The target is the SUEL-type lectin domain of SML, an L-rhamnose-binding lectin from Scomberomorus niphonius. The site spans a β-strand, neighbouring loops and a short helix.

Target sequence: LSCDIGVISVQTALYGREDSETCIEGKSLQQISNTECSLLGAVDVLKSRCDGKKVCELSTNIFRPSDPCSDTYKYLQTKYNCF

The binder is a 94-residue minibinder with an N-terminal strand and loop followed by helices.

Starting sequence: SNNVVPPPGEEGKPSGLSPAQRARRDRRNFLRVARKMIRLAREGGLRASQRKVRAARALVRLARREGNRAAVRIFTRLLRRLIRVERRNRRLAQ

Structure prediction before any mutation:
């Protein structure tokens, strides 16, 4: 995440899976079929890491040890603004 | 400003479920996916229904490749229903 002008303000975040269409290459039905998978508080984690910064680099381990659903291939999806 | 990060996707911890329990969970999940895709196609108009038809074809192919007969039945029915939704939406866009 980065801003040319202003700083990051995270608006929404999903860590989990809401569809069986995103990041599905090479995955099994079991890995992609649970679409009721989201980490409570994912937006707060991203806000605590990125809000007010001009550049924010992320890695998977920012959500550890939290796992909102077993056996499911999870992805991160976010919207943010630059103020 | 939308970011999808594939990866670092991860599978997470194994569920600990038995094979029979996993099969029941997966079938429930397949049905939930099918219902959600139909709803989204109906709500999203022509382009959304076109995307859902393509996604359903991919799910049928994956189910066949895995030899999962229940998934094949569920997603083939889904595909047929989504094609009807797409046709309706195409007519409305004309």
């Amino acid at each position: 995440l980065s801003c040319d002008i202003g700083v990051i303000s995270v608006q929404t975040a999903l860590y989990g899976r809401e569809d069986s269409e995103t990041c599905i290459e090479g995955k099994s039905l079991q890995q992609i079929s649970n679409t009721e998978c989201s980490l409570l508080g994912a937006v707060d984690v991203l806000k605590s890491r990125c809000d007010g910064k001009k550049v924010c680099e992320l890695s998977t381990n920012i959500f550890r040890p939290s796992d909102p659903c077993s056996d499911t291939y999870k992805y991160l999806q976010t919207k943010y603004n630059c103020f | 400003s939308n970011n999808v990060v594939p990866p670092p996707g991860e599978e997470g911890k194994p569920s600990g479920l038995s094979p029979a329990q996993r099969a029941r969970r997966d079938r429930r999940n397949f049905l939930r996916v099918a219902r959600k895709m139909i709803r989204l196609a109906r709500e999203g108009g022509l382009r959304a229904s076109q995307r859902k038809v393509r996604a359903a074809r991919a799910l049928v192919r994956l189910a066949r490749r895995e030899g999962n007969r229940a998934a094949v039945r569920i997603f083939t029915r889904l595909l047929r229903r989504l094609i009807r939704v797409e046709r309706r939406n195409r007519r409305l866009a004309q």

All structures here are computed rather than measured, and each change in binding reflects how a structure prediction model rates that variant's interface.

G9D is predicted to weaken binding. The backbone of binder Gly9 hydrogen-bonds to target Tyr73, whereas with aspartate the model cannot place the binder reliably. This spot may need glycine's small size or backbone freedom.

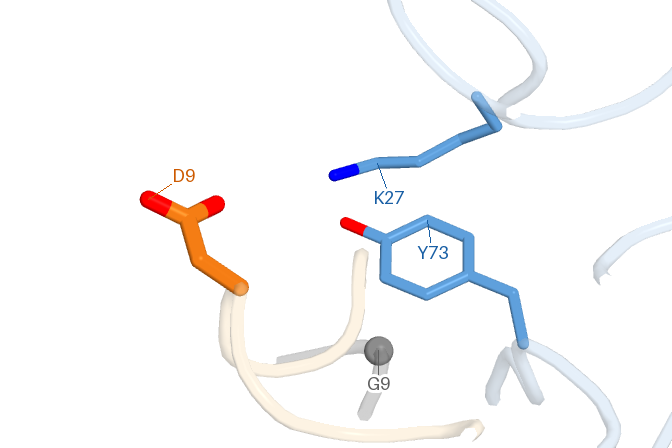
G9D near target Lys27 and Tyr73, with the old binder laid onto the new pose, the old side chain gray, the new one orange and target residues blue. The close-ups each come from a single predicted structure, whose polar contacts are dashed; the description keeps to bonds found in a majority of the models.

N2Q leaves computed binding about level. The longer amide rests against target Tyr80 instead of Lys79, and binder Val4 and Pro7 pick up packing, to no net benefit. The starting design remains the running best.

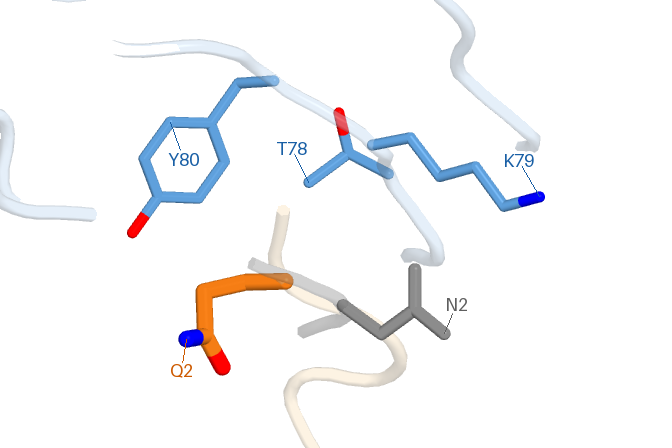
N2Q beside target Thr78, Lys79 and Tyr80.

With P6A/L62Y, predicted affinity decreases. Binder Pro6 originally grazes target Cys23, and Leu62, in the second helix, lies against target Leu29. A tyrosine may crowd that leucine pairing, but the new pose is uncertain and neither edit is isolated.

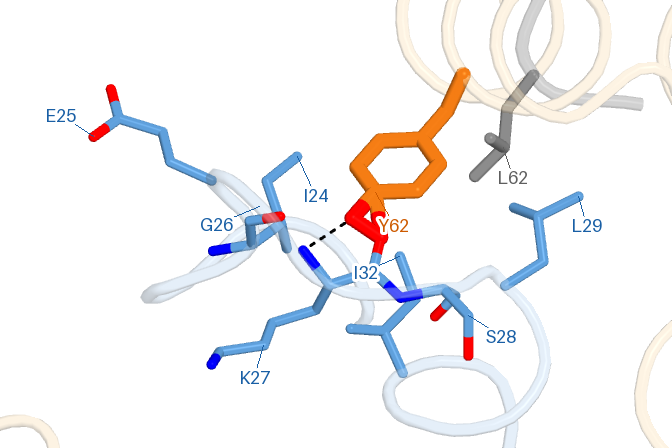
L62Y near target Ser28, Leu29 and Ile32.

N3R/V4Y/E11A is inferior by the score. Beforehand, binder Asn3 makes little contact, Val4 packs against target Gln77, and the Glu11 backbone bonds to target Thr72 and Lys74. The variant has no dependable pose to show which change matters.

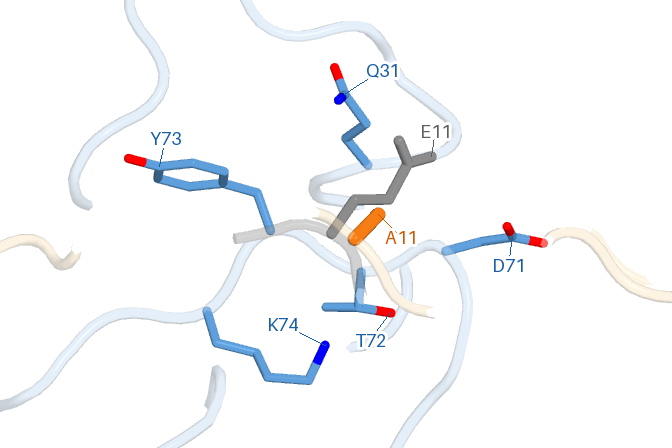
E11A near target Gln31, Thr72 and Lys74.

G12Q/D26Q makes binding less likely, by the model. Binder Gly12 in the loop only brushes target Asp67 and Lys74, as Asp26 in the first helix does target Gln30 and Ser33. Such faint contacts do not explain why docking becomes uncertain.

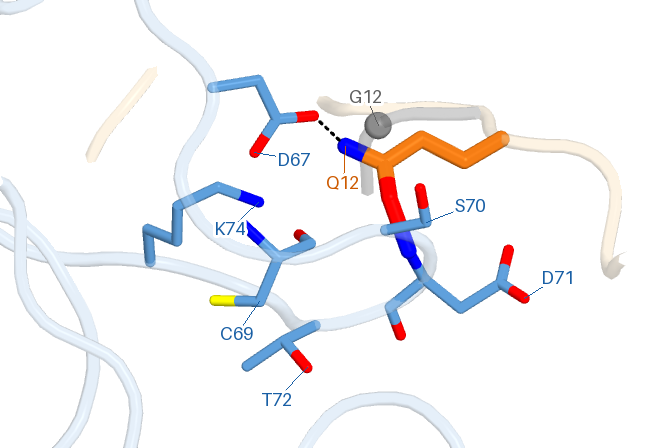
G12Q near target Asp67 and Lys74, with the old binder laid onto the new pose.

For V5L/P14N, computed binding goes down. Binder Val5 sits lightly by target Leu76, and Pro14 by target Ser70 and Asp71. Losing proline could loosen the loop, though the resulting pose is too unreliable to tell.

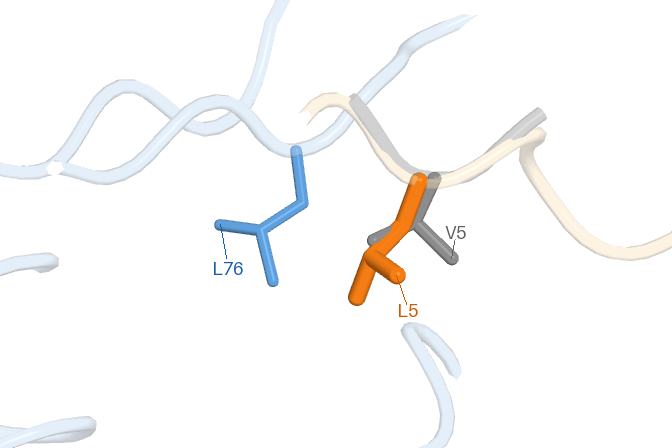
V5L beside target Leu76.

E10Y is predicted to strengthen binding and becomes the running best. Binder Glu10 gives up hydrogen bonds to target Tyr15 and the Lys74 backbone, and the tyrosine packs against target Arg64, plausibly because aromatic rings suit arginine's flat, charged group. Elsewhere, binder Arg25 gains a hydrogen bond to target Gln30, while Lys13 loses its backbone bond to target Asp71.

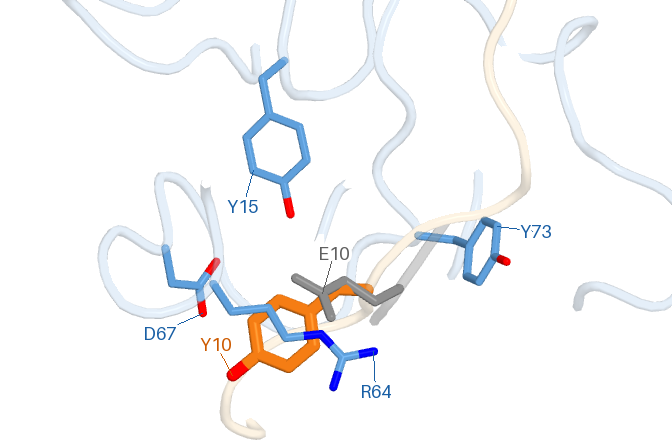
E10Y among target Tyr15, Arg64, Asp67 and Tyr73.

After N3Q/Y10E/E11A, predicted affinity is essentially unchanged. Binder Gln3 reaches target Gln77, Glu10 forms a salt bridge with target Arg64, and Ala11 bonds to the target Thr72 backbone while the contact with target Gln31 disappears. Packing by binder Arg25 and Asp26 is also lost, so gains and losses may cancel. The edits are not kept.

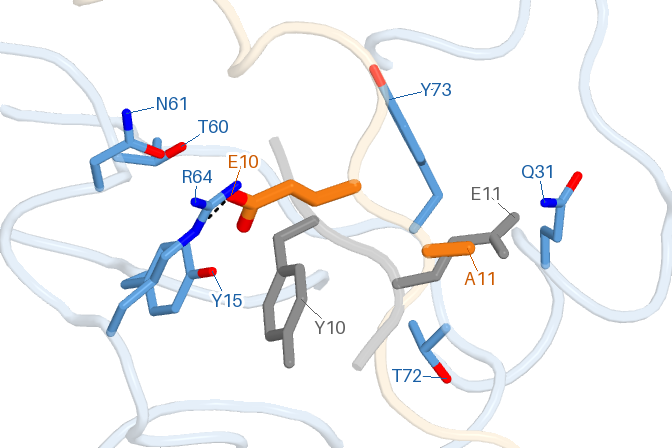
Y10E/E11A near target Gln31, Arg64 and Thr72.

G9V/E11L lowers computed binding. Binder Val9 packs against target Cys23 and Tyr73 through Tyr75, and Leu11 against target Gln31 and Asp71 through Tyr73. However, position 9 loses its hydrogen bond to target Tyr73, position 11 its bond to target Gln31, and binder Arg25 its bond to target Gln30. The added nonpolar contact apparently does not compensate.

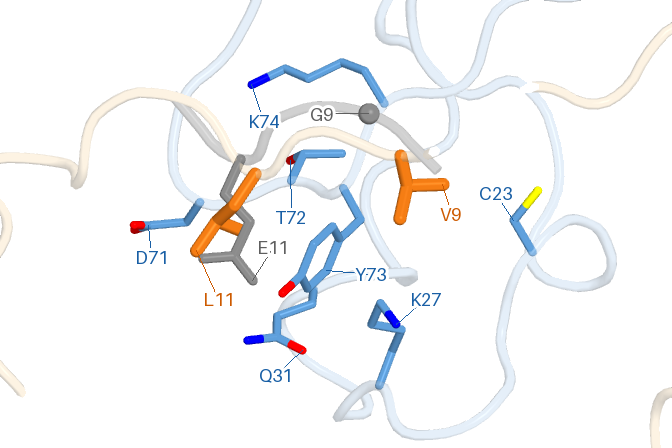
G9V/E11L near target Cys23, Gln31 and Tyr73.

With N3L/F75D, predicted affinity decreases sharply. Binder Asn3 and Phe75 only skim target Thr78 and Leu29, respectively, yet the variant cannot be docked with confidence. Replacing an aromatic ring in the third helix with a charge may disturb the binder's own fold, although that edit is not tested alone.

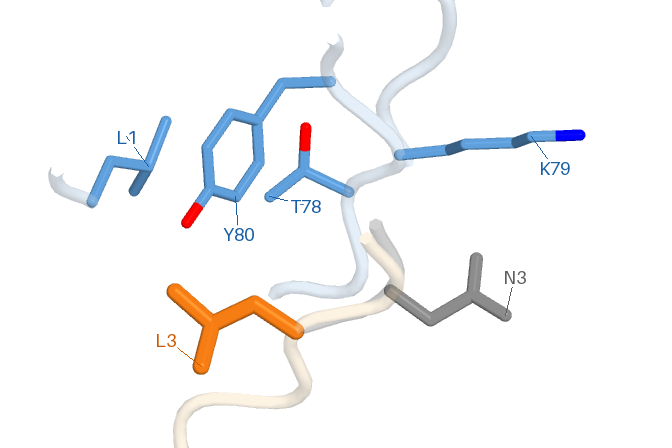
N3L beside target Thr78, Lys79 and Tyr80.

V5Y/S15N/V33Q is far inferior by the score. In the running best, binder Ser15 hydrogen-bonds to target Asp71 through both backbone and side chain, Val33 meets target Ser33, and Val5 grazes target Leu76. Each replacement is larger, so crowding is plausible, but no trustworthy pose confirms it.

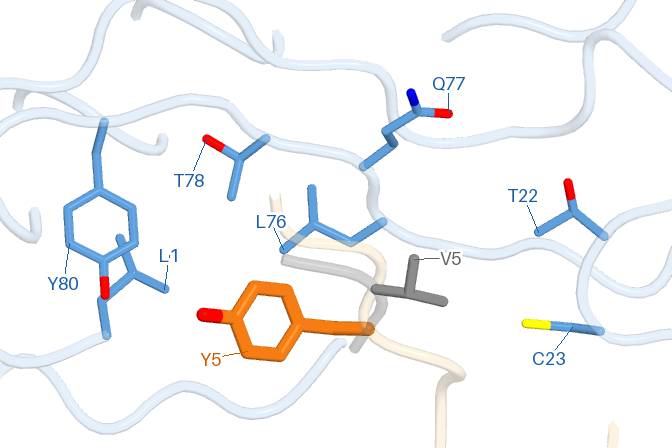
V5Y near target Leu76, Gln77 and Thr78.

For V4T/P6V, computed binding goes up, and both edits join Tyr10 in the running best. Marginal contacts become backbone pairing, binder Thr4 with target Thr78 and binder Val6 with target Leu76. Proline lacks a backbone NH, whereas valine has one and, like threonine, favors strands, which probably helps the binder extend the target's sheet.

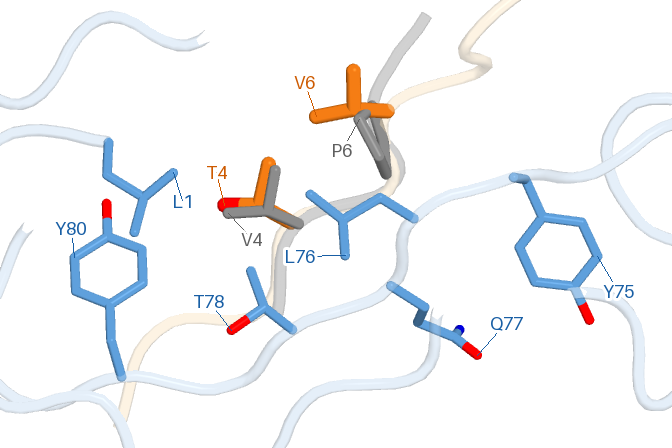
V4T/P6V along target Leu76, Gln77 and Thr78.

Y10E/K13P is less likely to bind, by the model. Binder Glu10 makes a salt bridge with target Arg64, but Pro13 merely rests against target Asp67, where the lysine backbone made a hydrogen bond. Binder Glu11 also loses its pairing with target Thr72. Proline's missing NH is a possible cause.

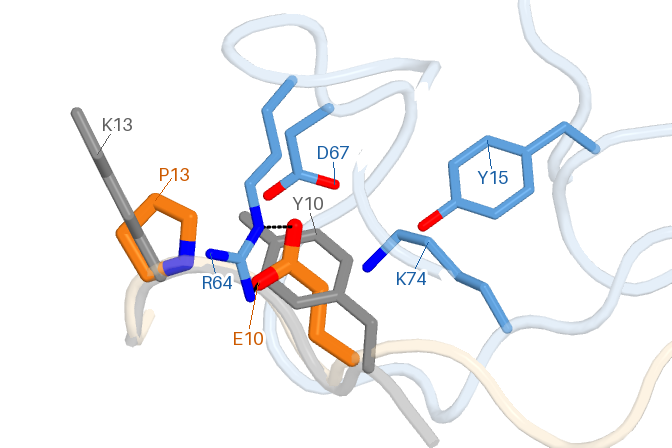
Y10E/K13P near target Arg64, Asp67 and Lys74.

V33Y is predicted to weaken binding. The binder valine sits against target Ser33, while tyrosine reaches target Asp19, Ser20, Glu21 and Thr35, adding hydrogen bonds. Meanwhile binder Glu11 loses its backbone bond to target Thr72, suggesting that bulk on the helix shifts how the loop sits.

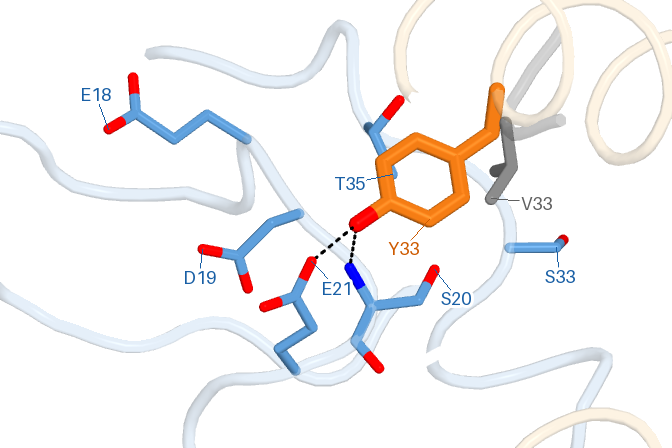
V33Y among target Asp19, Ser20, Glu21 and Ser33.

Computed binding falls steeply with N2G/E11Q/A63F. Before these edits, binder Asn2 pairs with target Tyr80, Glu11 hydrogen-bonds to target Gln31, and Ala63 lies just within reach of target Leu29. Glycine could fray the strand and phenylalanine could crowd the helices, but the model finds no convincing placement.

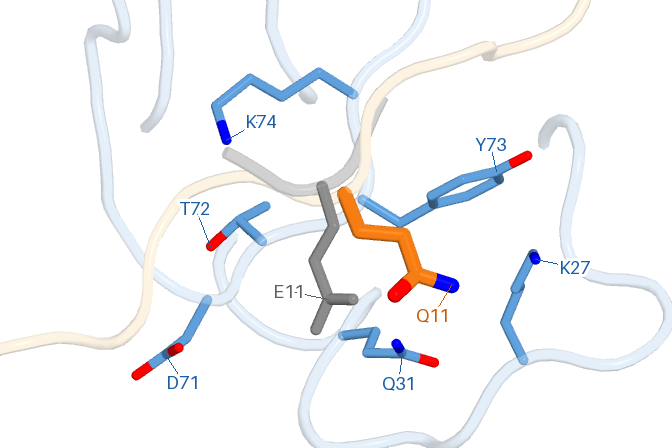
E11Q near target Gln31, Asp71 and Thr72.

N2Q/Y10E/E11A decreases predicted affinity. Binder Gln2 keeps the pairing with target Tyr80, Glu10 trades packing against target Arg64 for a salt bridge, and Ala11 pairs with target Asp71 and Thr72. Despite added backbone bonds, contacts with the target helix at Leu29, Gln30 and Gln31 are lost, which may outweigh them.

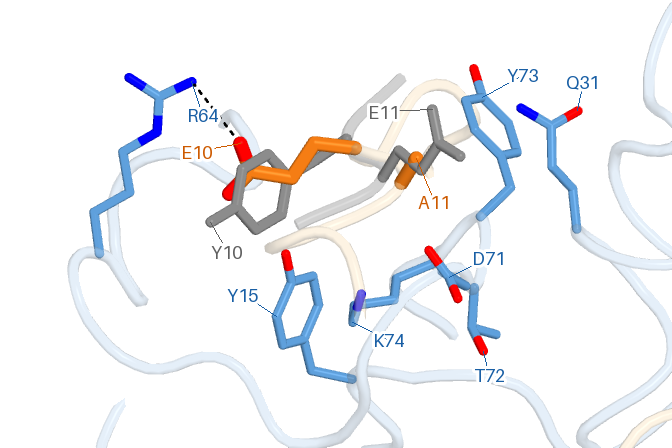
Y10E/E11A near target Gln31, Arg64 and Asp71.

P7L/Y10E is superior by the score and is carried forward. Binder Pro7 lay against target Cys23, whereas Leu7 packs against target Leu76 and pairs with its backbone. The strand register shifts by one: binder Asn3, Val5 and Leu7 now pair with target Tyr80, Thr78 and Leu76, taking over from positions 2, 4 and 6. Binder Glu10 again bridges to target Arg64. Since earlier variants containing Y10E bring no gain, removing the proline is the likelier cause, though it is not isolated.

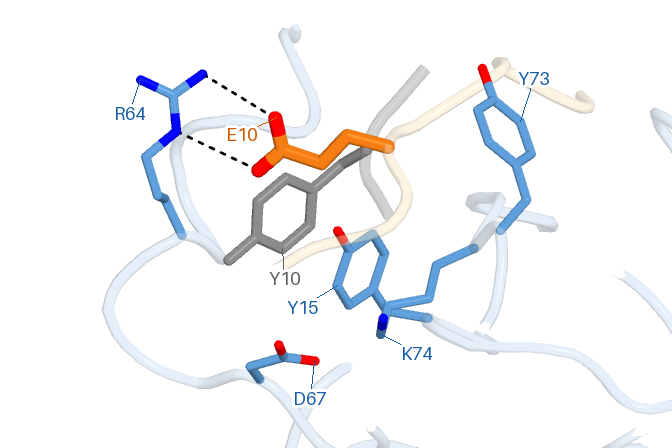
Y10E near target Tyr15, Arg64 and Lys74.

With E11A/K13E/R32Q, predicted affinity increases, giving a new running best. Binder Ala11 gives up contact with target Gln31 but removes a negative charge beside target Asp71, and keeps its backbone bond to target Lys74. Binder Glu13 retains the backbone bond to target Asp67 but not to Asp71, and Gln32 largely withdraws from target Glu36. Relief of repulsion may contribute, but E11A also appears in variants that do not improve, so the credit stays with the combination.

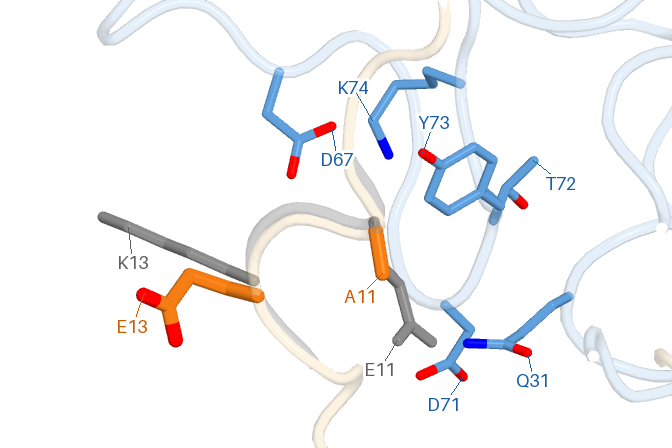
E11A/K13E near target Asp67, Asp71 and Lys74.

A11Y/P14N sends computed binding down. Binder Tyr11 hydrogen-bonds to target Gln30 and spreads over Gln31 and Asp71 through Tyr73, while Asn14 engages target Ser70 and Asp71 more closely than proline did. Binder Gly9, Glu13 and Ser15 lose backbone bonds to target Tyr73, Asp67 and Asp71, so the new contacts seem to displace the loop.

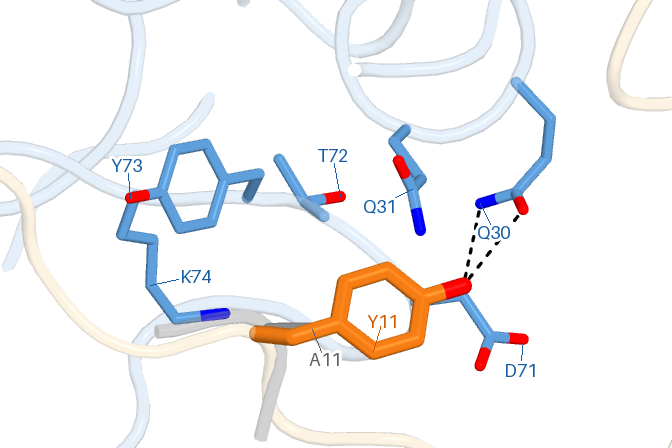
A11Y near target Gln30, Gln31 and Tyr73.

The best design overall carries V4T/P6V/P7L/E11A/K13E/R32Q, with position 10 back at glutamate. Its predicted binding is far stronger than that of the start, and its interface is modelled with confidence.

Final sequence: SNNTVVLPGEAGEPSGLSPAQRARRDRRNFLQVARKMIRLAREGGLRASQRKVRAARALVRLARREGNRAAVRIFTRLLRRLIRVERRNRRLAQ

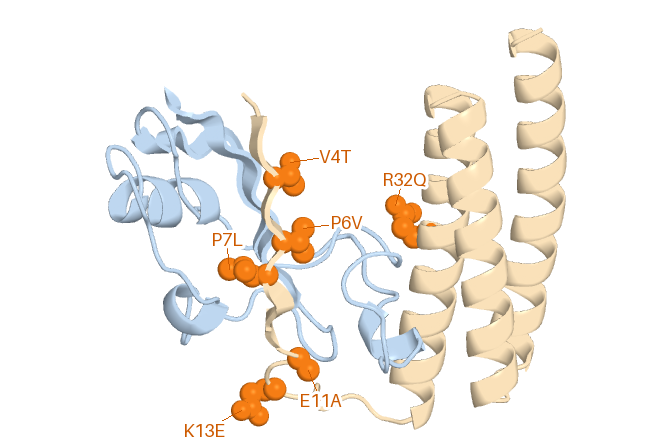
The final complex, with the target pale blue, the binder pale orange and side chains that differ from the start as orange spheres.

The predictions favor a binder strand that pairs with target Leu76, Thr78 and Tyr80 through binder positions 7, 5 and 3, with strand-compatible residues such as valine and leucine replacing the prolines at 6 and 7. They favor glycine at binder position 9 and a partner for target Arg64 at 10, either tyrosine or glutamate depending on the surrounding sequence. In the best loop, a small, neutral Ala11 and position 13 hold target Lys74 and Asp67 through the backbone, while binder Ser15 and the helix's positive Arg25 engage target Asp71.

On the helices, the favored design keeps hydrophobic Phe30 and Leu62 against target Leu29, compact Val33 against target Ser33, and Lys36 and Lys52 opposite target Glu36 and Glu21, though the phenylalanine and these lysines are never varied. The predictions disfavor aspartate at binder position 9 and tyrosine at 33. Combined edits also caution against bulk at 11, proline at 13, losing Pro14 and charge at 75. Extra side-chain contact tends not to pay when it costs the backbone hydrogen bonds that seat the strand and loop.